A nanobody against a sigma factor 70 region 4 domain

The target is a bacterial RNA polymerase sigma factor 70 region 4 type 2 domain-containing protein.

Target sequence: MDETIYRELKGDLIRYATVLVGPSDAEDVLSTVIARMYKSRRTLSDLESPRPYLMKSVFNEAMDRRRQKRMLPLIDQAIEPADARPDVFDAVLGLPIQQRAAIYLSYWVGMTSDEAARHMGCGPATVRRYLHLAKRKLEGVLDA

Starting nanobody, numbered sequentially along its chain: EVQLVESGGGLVQAGGSLRLSCVASGITISDSFLAWYRQPPGNERDWVATIMAEYTFYADSVKGRFTVSRDNAKNTLYLQMNSLEPEDTATYYCWDIFDTIWGQGTLVTVSS

All structures and binding outcomes here come from computation, and none has been measured.

What does Met52Leu, in the nanobody's CDR2, do to the starting design?

Prediction: It binds far more tightly and becomes the parent, the design on which further mutations are made. The start has no reliable binding pose, whereas Leu52 rests against the target's Tyr107. Leucine is less flexible than methionine, which may help it settle beside an aromatic ring.

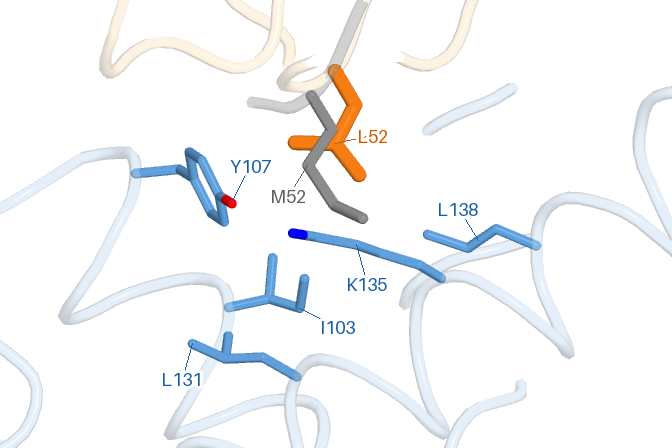
Met52Leu near target Ile103, Tyr107 and Lys135, with the old side chain gray, the new one orange and target residues blue. These views use one predicted model apiece and draw its polar contacts as dashes; a bond that most other predictions lack is treated as absent in the text.

What happens with Phe33Trp in CDR1?

Prediction: The variant underperforms badly in silico and is dropped. Phe33 sits among the target's hydrophobic Val88, Val92, Ile103 and Leu138, and with tryptophan no dependable pose emerges. The larger ring probably does not fit this parent's arrangement.

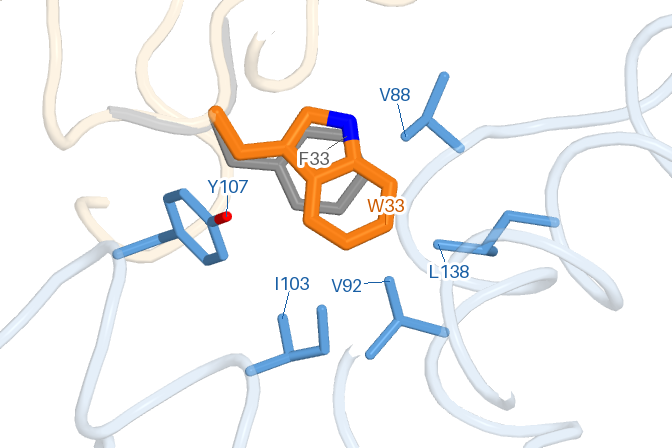
Phe33Trp overlaid on the parent's pose, near target Val88, Val92, Ile103 and Leu138.

How about Ser32Arg, one position earlier?

Prediction: It binds more tightly and is the new parent. Ser32 only grazes the target's Tyr107, while Arg32 lies against Trp108. Arginine's reach and flat, charged tip plausibly suit an indole ring.

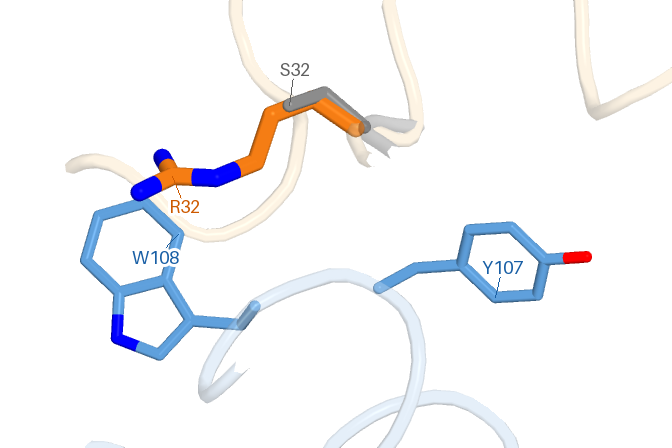
Ser32Arg beside target Tyr107 and Trp108.

What follows from Phe57Arg/Phe98Tyr, in CDR2 and CDR3?

Prediction: Binding is much weaker, with no trustworthy pose, so the parent stays. Phe57 covers the target's Leu138, Glu139 and Leu142. Phe98 nestles among its Val19, Phe89, Val92, Ile103, Tyr104 and Trp108, with a backbone hydrogen bond to Arg15. Both mutations bring polar groups to largely greasy surfaces, and either could be responsible.

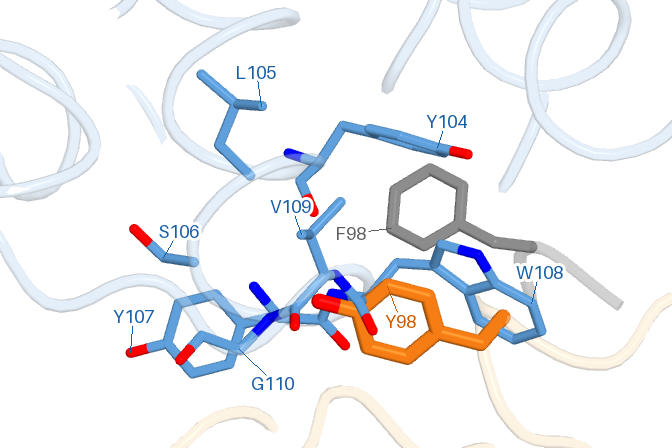
Phe98Tyr overlaid on the parent's pose, near target Tyr104, Tyr107 and Trp108.

And Phe98Gly on its own?

Prediction: This underperforms severely in silico and is discarded. Glycine removes the ring from that hydrophobic pocket and loosens the backbone, and the pose becomes uncertain. Phe98 looks like an anchor.

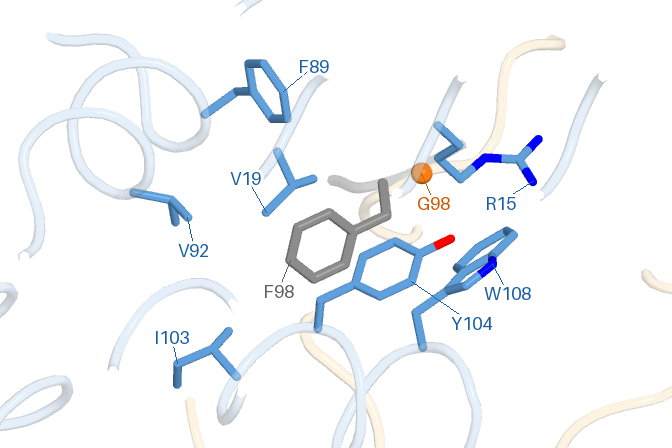
Phe98Gly overlaid on the parent's pose, near target Val19, Phe89, Tyr104 and Trp108.

How does Leu52Ile/Ile97Phe fare?

Prediction: It binds far more weakly, lacks a reliable pose and is set aside. In the parent, Leu52 meets the target's Tyr107 and Lys135, and Ile97 in CDR3 meets Val88. Both replacements are hydrophobic, so shape is the likelier problem, at either site.

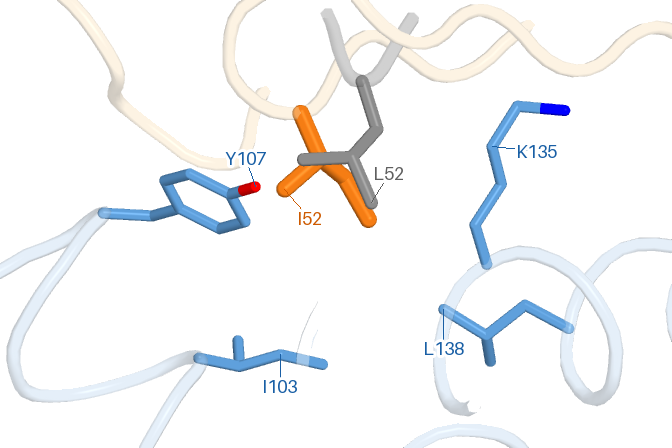
Leu52Ile near target Ile103, Tyr107, Lys135 and Leu138.

What about Ile29Val/Leu52Gly/Asp99Ser, one mutation in each CDR?

Prediction: The trio underperforms heavily in silico and is not kept. Ile29 has no lasting target contact, but Leu52 touches Tyr107 and Lys135, and Asp99 touches Trp108. Trimming those two side chains may explain why no convincing pose remains.

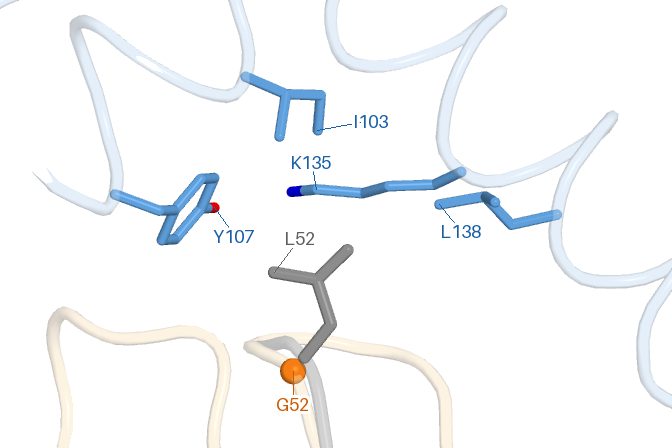
Leu52Gly overlaid on the parent's pose, near target Tyr107 and Lys135.

Where does Asp31Glu/Leu52Phe lead?

Prediction: To much weaker binding, leaving the parent in place. Residue 31 in CDR1 skims the target's Ser106 and Tyr107 either way. Phe52 keeps Tyr107 and Lys135 and adds Ile103. The contacts do not explain the loss, and touching more residues need not mean a better fit.

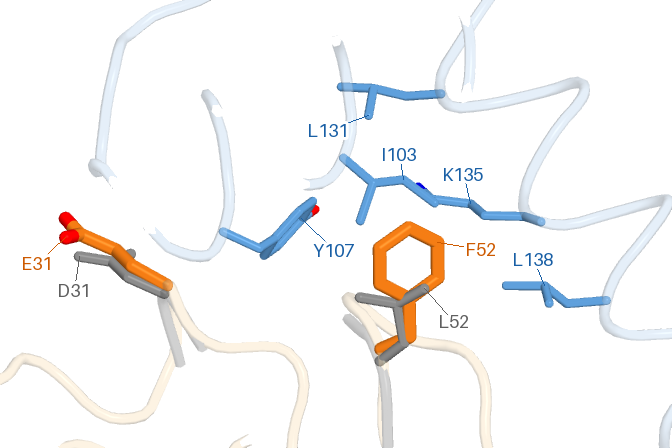
Leu52Phe, made with Asp31Glu, near target Ile103, Tyr107 and Lys135.

What does reversing a CDR3 charge with Asp96Lys do?

Prediction: The design binds far more weakly and is dropped. Both side chains touch the target's Trp108, but their neighbors adjust. Arg32 trades its packing on Trp108 for a hydrogen bond to that residue's backbone, Phe98 gains packing on Arg15, and Ile97 leaves Val88. A second positive charge near Arg32 may unsettle the loops.

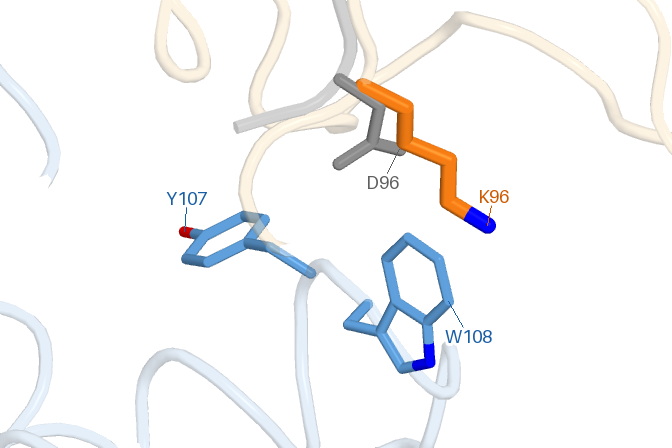
Asp96Lys beside target Tyr107 and Trp108.

How does the pocket respond to Phe98His?

Prediction: The variant underperforms by a wide margin in silico, and the parent stands. No reliable pose is found. Histidine keeps a ring, but a smaller, more polar one, probably a poor match for the target's Val19, Phe89 and Ile103.

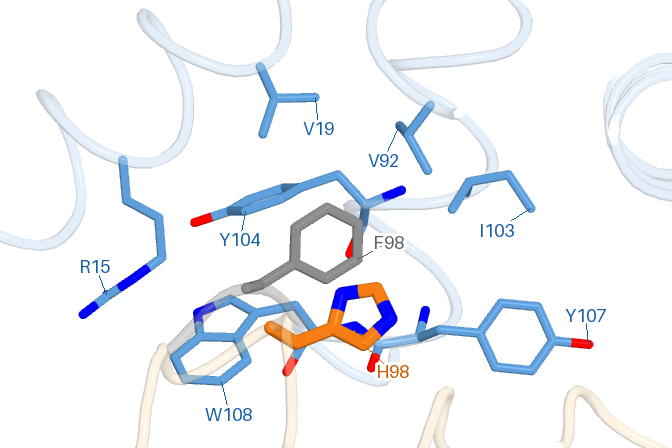
Phe98His overlaid on the parent's pose, near target Val19, Ile103, Tyr104 and Trp108.

What comes of Leu52Tyr/Tyr55Phe/Thr100Ile?

Prediction: Binding is far weaker and the pose doubtful, so none is kept. In the parent, Leu52 and Tyr55 both touch the target's Lys135, while Thr100 in CDR3 just brushes Arg15. A ring at 52 may crowd its site, though this step cannot separate the mutations.

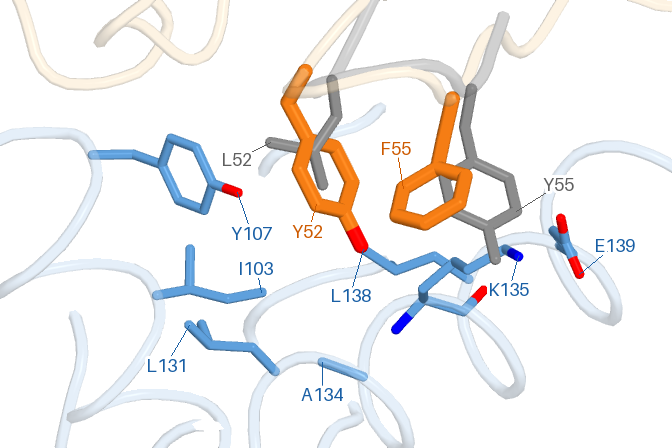
Leu52Tyr and Tyr55Phe near target Tyr107, Lys135 and Glu139.

And Leu52Ile/Phe98Trp?

Prediction: The pair underperforms greatly in silico, has no dependable pose and is discarded. Isoleucine moves the branch point beside the target's Tyr107, and tryptophan may overfill the pocket by Phe89 and Tyr104. Either could account for the loss.

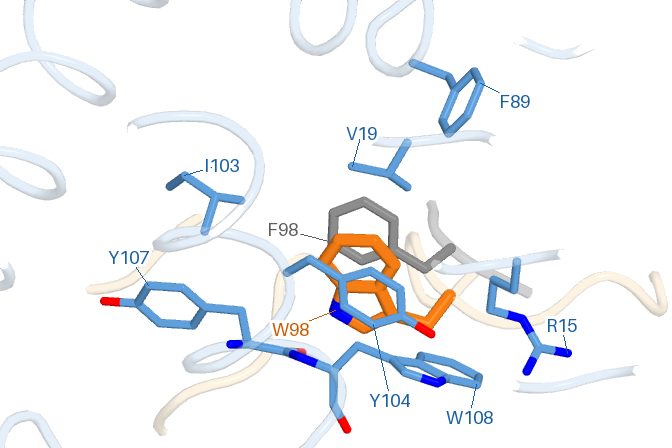
Phe98Trp overlaid on the parent's pose, near target Phe89, Tyr104 and Trp108.

What is the effect of Arg32Ser/Asp99Asn?

Prediction: It binds much more weakly, with an uncertain pose, and the parent is retained. Both original residues lie against the target's Trp108. Serine undoes an earlier gain, so it probably contributes, while the cost of neutralizing Asp99 is unknown.

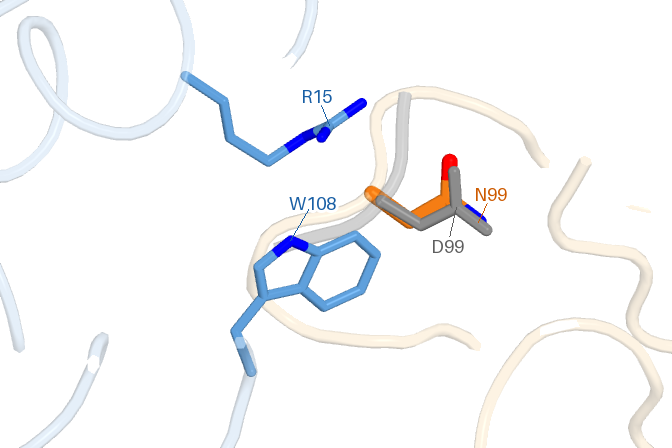
Asp99Asn near target Arg15 and Trp108.

How does Tyr55Leu/Trp95Met compare?

Prediction: It outperforms the parent in silico and replaces it. Leu55 keeps the target's Lys135 and adds Glu139, perhaps leaning on their nonpolar stems. Residue 95 in CDR3 makes no steady target contact either way. Elsewhere, Arg32 hydrogen-bonds to the backbone of Trp108 and Phe57 reaches Asp143. Either mutation could drive the gain.

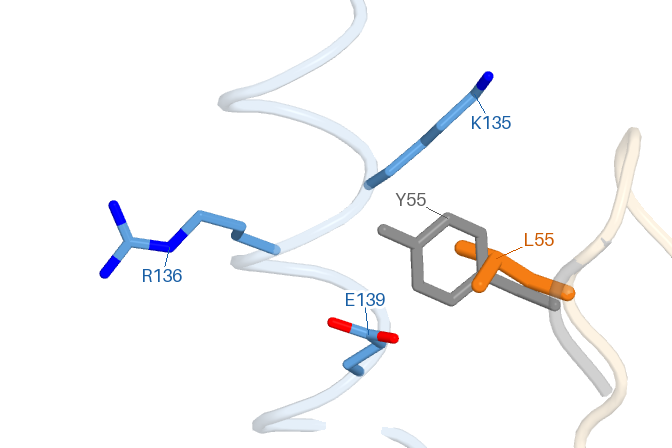
Tyr55Leu beside target Lys135, Arg136 and Glu139.

What does Phe33Trp/Phe57Leu/Thr100Arg do to this parent?

Prediction: It binds more tightly, in a shifted pose, and is carried forward. Trp33 gives up the target's Val88 and Leu138, keeps Val92 and Ile103, and adds Tyr104, Tyr107 and Trp108, hydrogen-bonding to the backbone of Tyr107. Leu57 retains Leu138 and Glu139 and trades Leu142 and Asp143 for Lys135. Where Thr100 hardly met Arg15, Arg100 forms salt bridges with Asp87 and Asp90 and lies against Phe89.

In the nanobody's framework, Tyr37 takes over Val88 from Trp47 and Thr50, and Glu44 pairs with the target's Arg85. Arg32 loses its hydrogen bond. Trp33 was unfavorable alone in an earlier parent, so the shift may be what makes room for it.

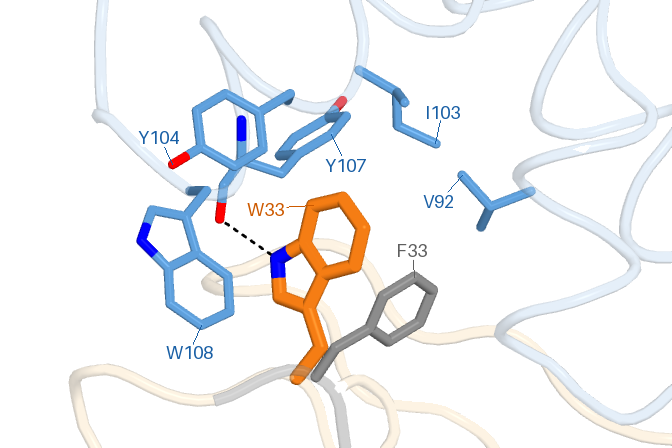
Phe33Trp near target Val92, Ile103, Tyr104, Tyr107 and Trp108, with the old binder overlaid on the new pose.

What happens with Arg100Val?

Prediction: Binding is far weaker, so arginine stays. Valine makes no lasting target contact, giving up Asp87, Asp90 and Phe89. Tyr37 also loses its packing on Val88, although Leu55 picks up Lys135. This single mutation suggests that the acidic patch wants a long, positive side chain.

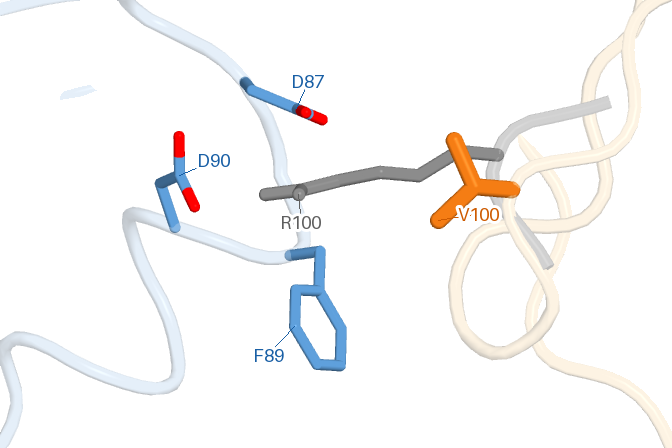
Arg100Val beside target Asp87, Phe89 and Asp90.

What about Ile29Val/Asp31Asn/Ile97Ala?

Prediction: It performs about the same in silico, and the parent is kept. Residue 29 stays off the target, and Asn31 only skims Trp108 and now Tyr107. Ala97 keeps Val88 but loses Phe89. Thr50 gains Val88 and Leu55 gains Lys135, while Trp33 loses packing on Tyr107. These changes may be minor or may cancel.

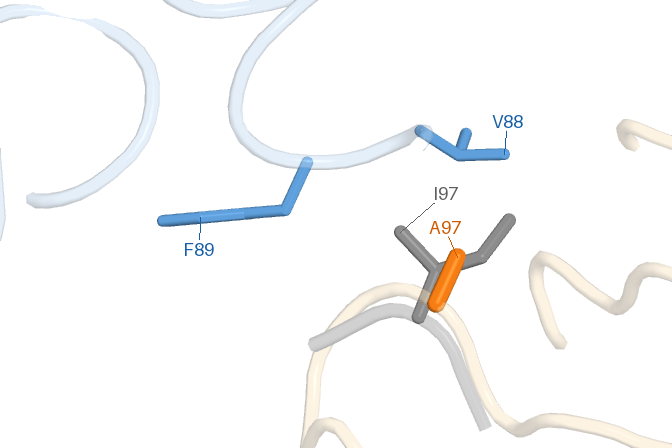
Ile97Ala beside target Val88 and Phe89.

How does Arg32Ser/Leu57Phe turn out?

Prediction: It underperforms sharply in silico and is dropped. Residue 32 only grazes the target's Trp108 either way, and Phe57 keeps Leu138 and Glu139 but loses Lys135. Trp33 also leaves Val92, and the framework's Lys63 loses its salt bridge with Glu139. The ring may suit the shifted pose poorly, but serine could share the blame.

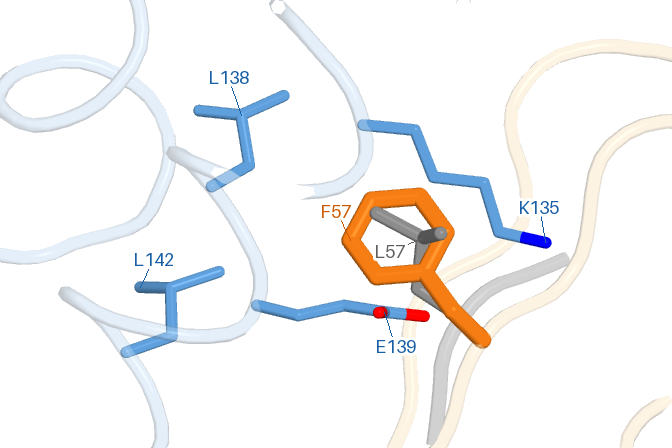
Leu57Phe near target Lys135, Leu138, Glu139 and Leu142.

The best design overall carries Ser32Arg/Phe33Trp/Met52Leu/Tyr55Leu/Phe57Leu/Trp95Met/Thr100Arg. It has a confidently modelled interface and is predicted to bind far more tightly than the start.

Final nanobody: EVQLVESGGGLVQAGGSLRLSCVASGITISDRWLAWYRQPPGNERDWVATILAELTLYADSVKGRFTVSRDNAKNTLYLQMNSLEPEDTATYYCMDIFDRIWGQGTLVTVSS

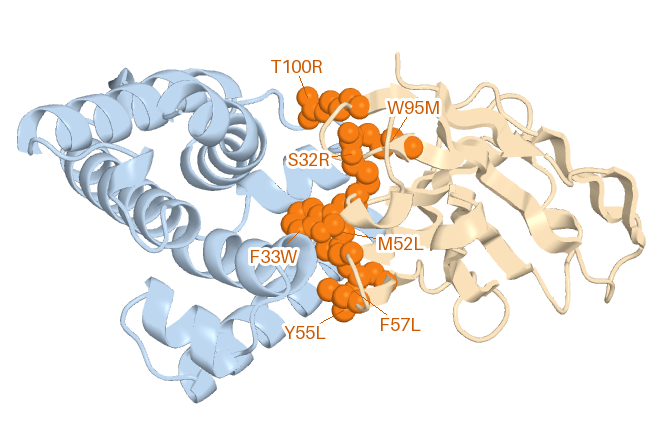
The final complex, with the target pale blue, the nanobody pale orange and side chains that differ from the start as orange spheres.

What, then, does this target want? The predictions favor aromatic rings against its hydrophobic face: the nanobody's Phe98 among Val19, Phe89, Tyr104 and Trp108 and, in the final pose, Trp33 among Val92, Ile103, Tyr104, Tyr107 and Trp108. They favor leucine at 52, which ends up against Ile103. Leucines at 55, by Tyr107, and 57, along Lys135, Leu138 and Glu139, also fit, though neither is tested alone.

Around this core they favor complementary charges, most clearly Arg100 facing the target's Asp87 and Asp90. The framework adds Glu44 and Asp46 opposite Arg85, and Lys63 opposite Glu139. Arginine is preferred to serine at 32, although it makes little final contact.

The predictions argue against glycine or histidine at 98, lysine at 96 and valine at 100. Other replacements for Phe98, and every replacement for Leu52, fare poorly too, but only in combinations. A large ring at 33 is favored only when the surrounding residues change as well.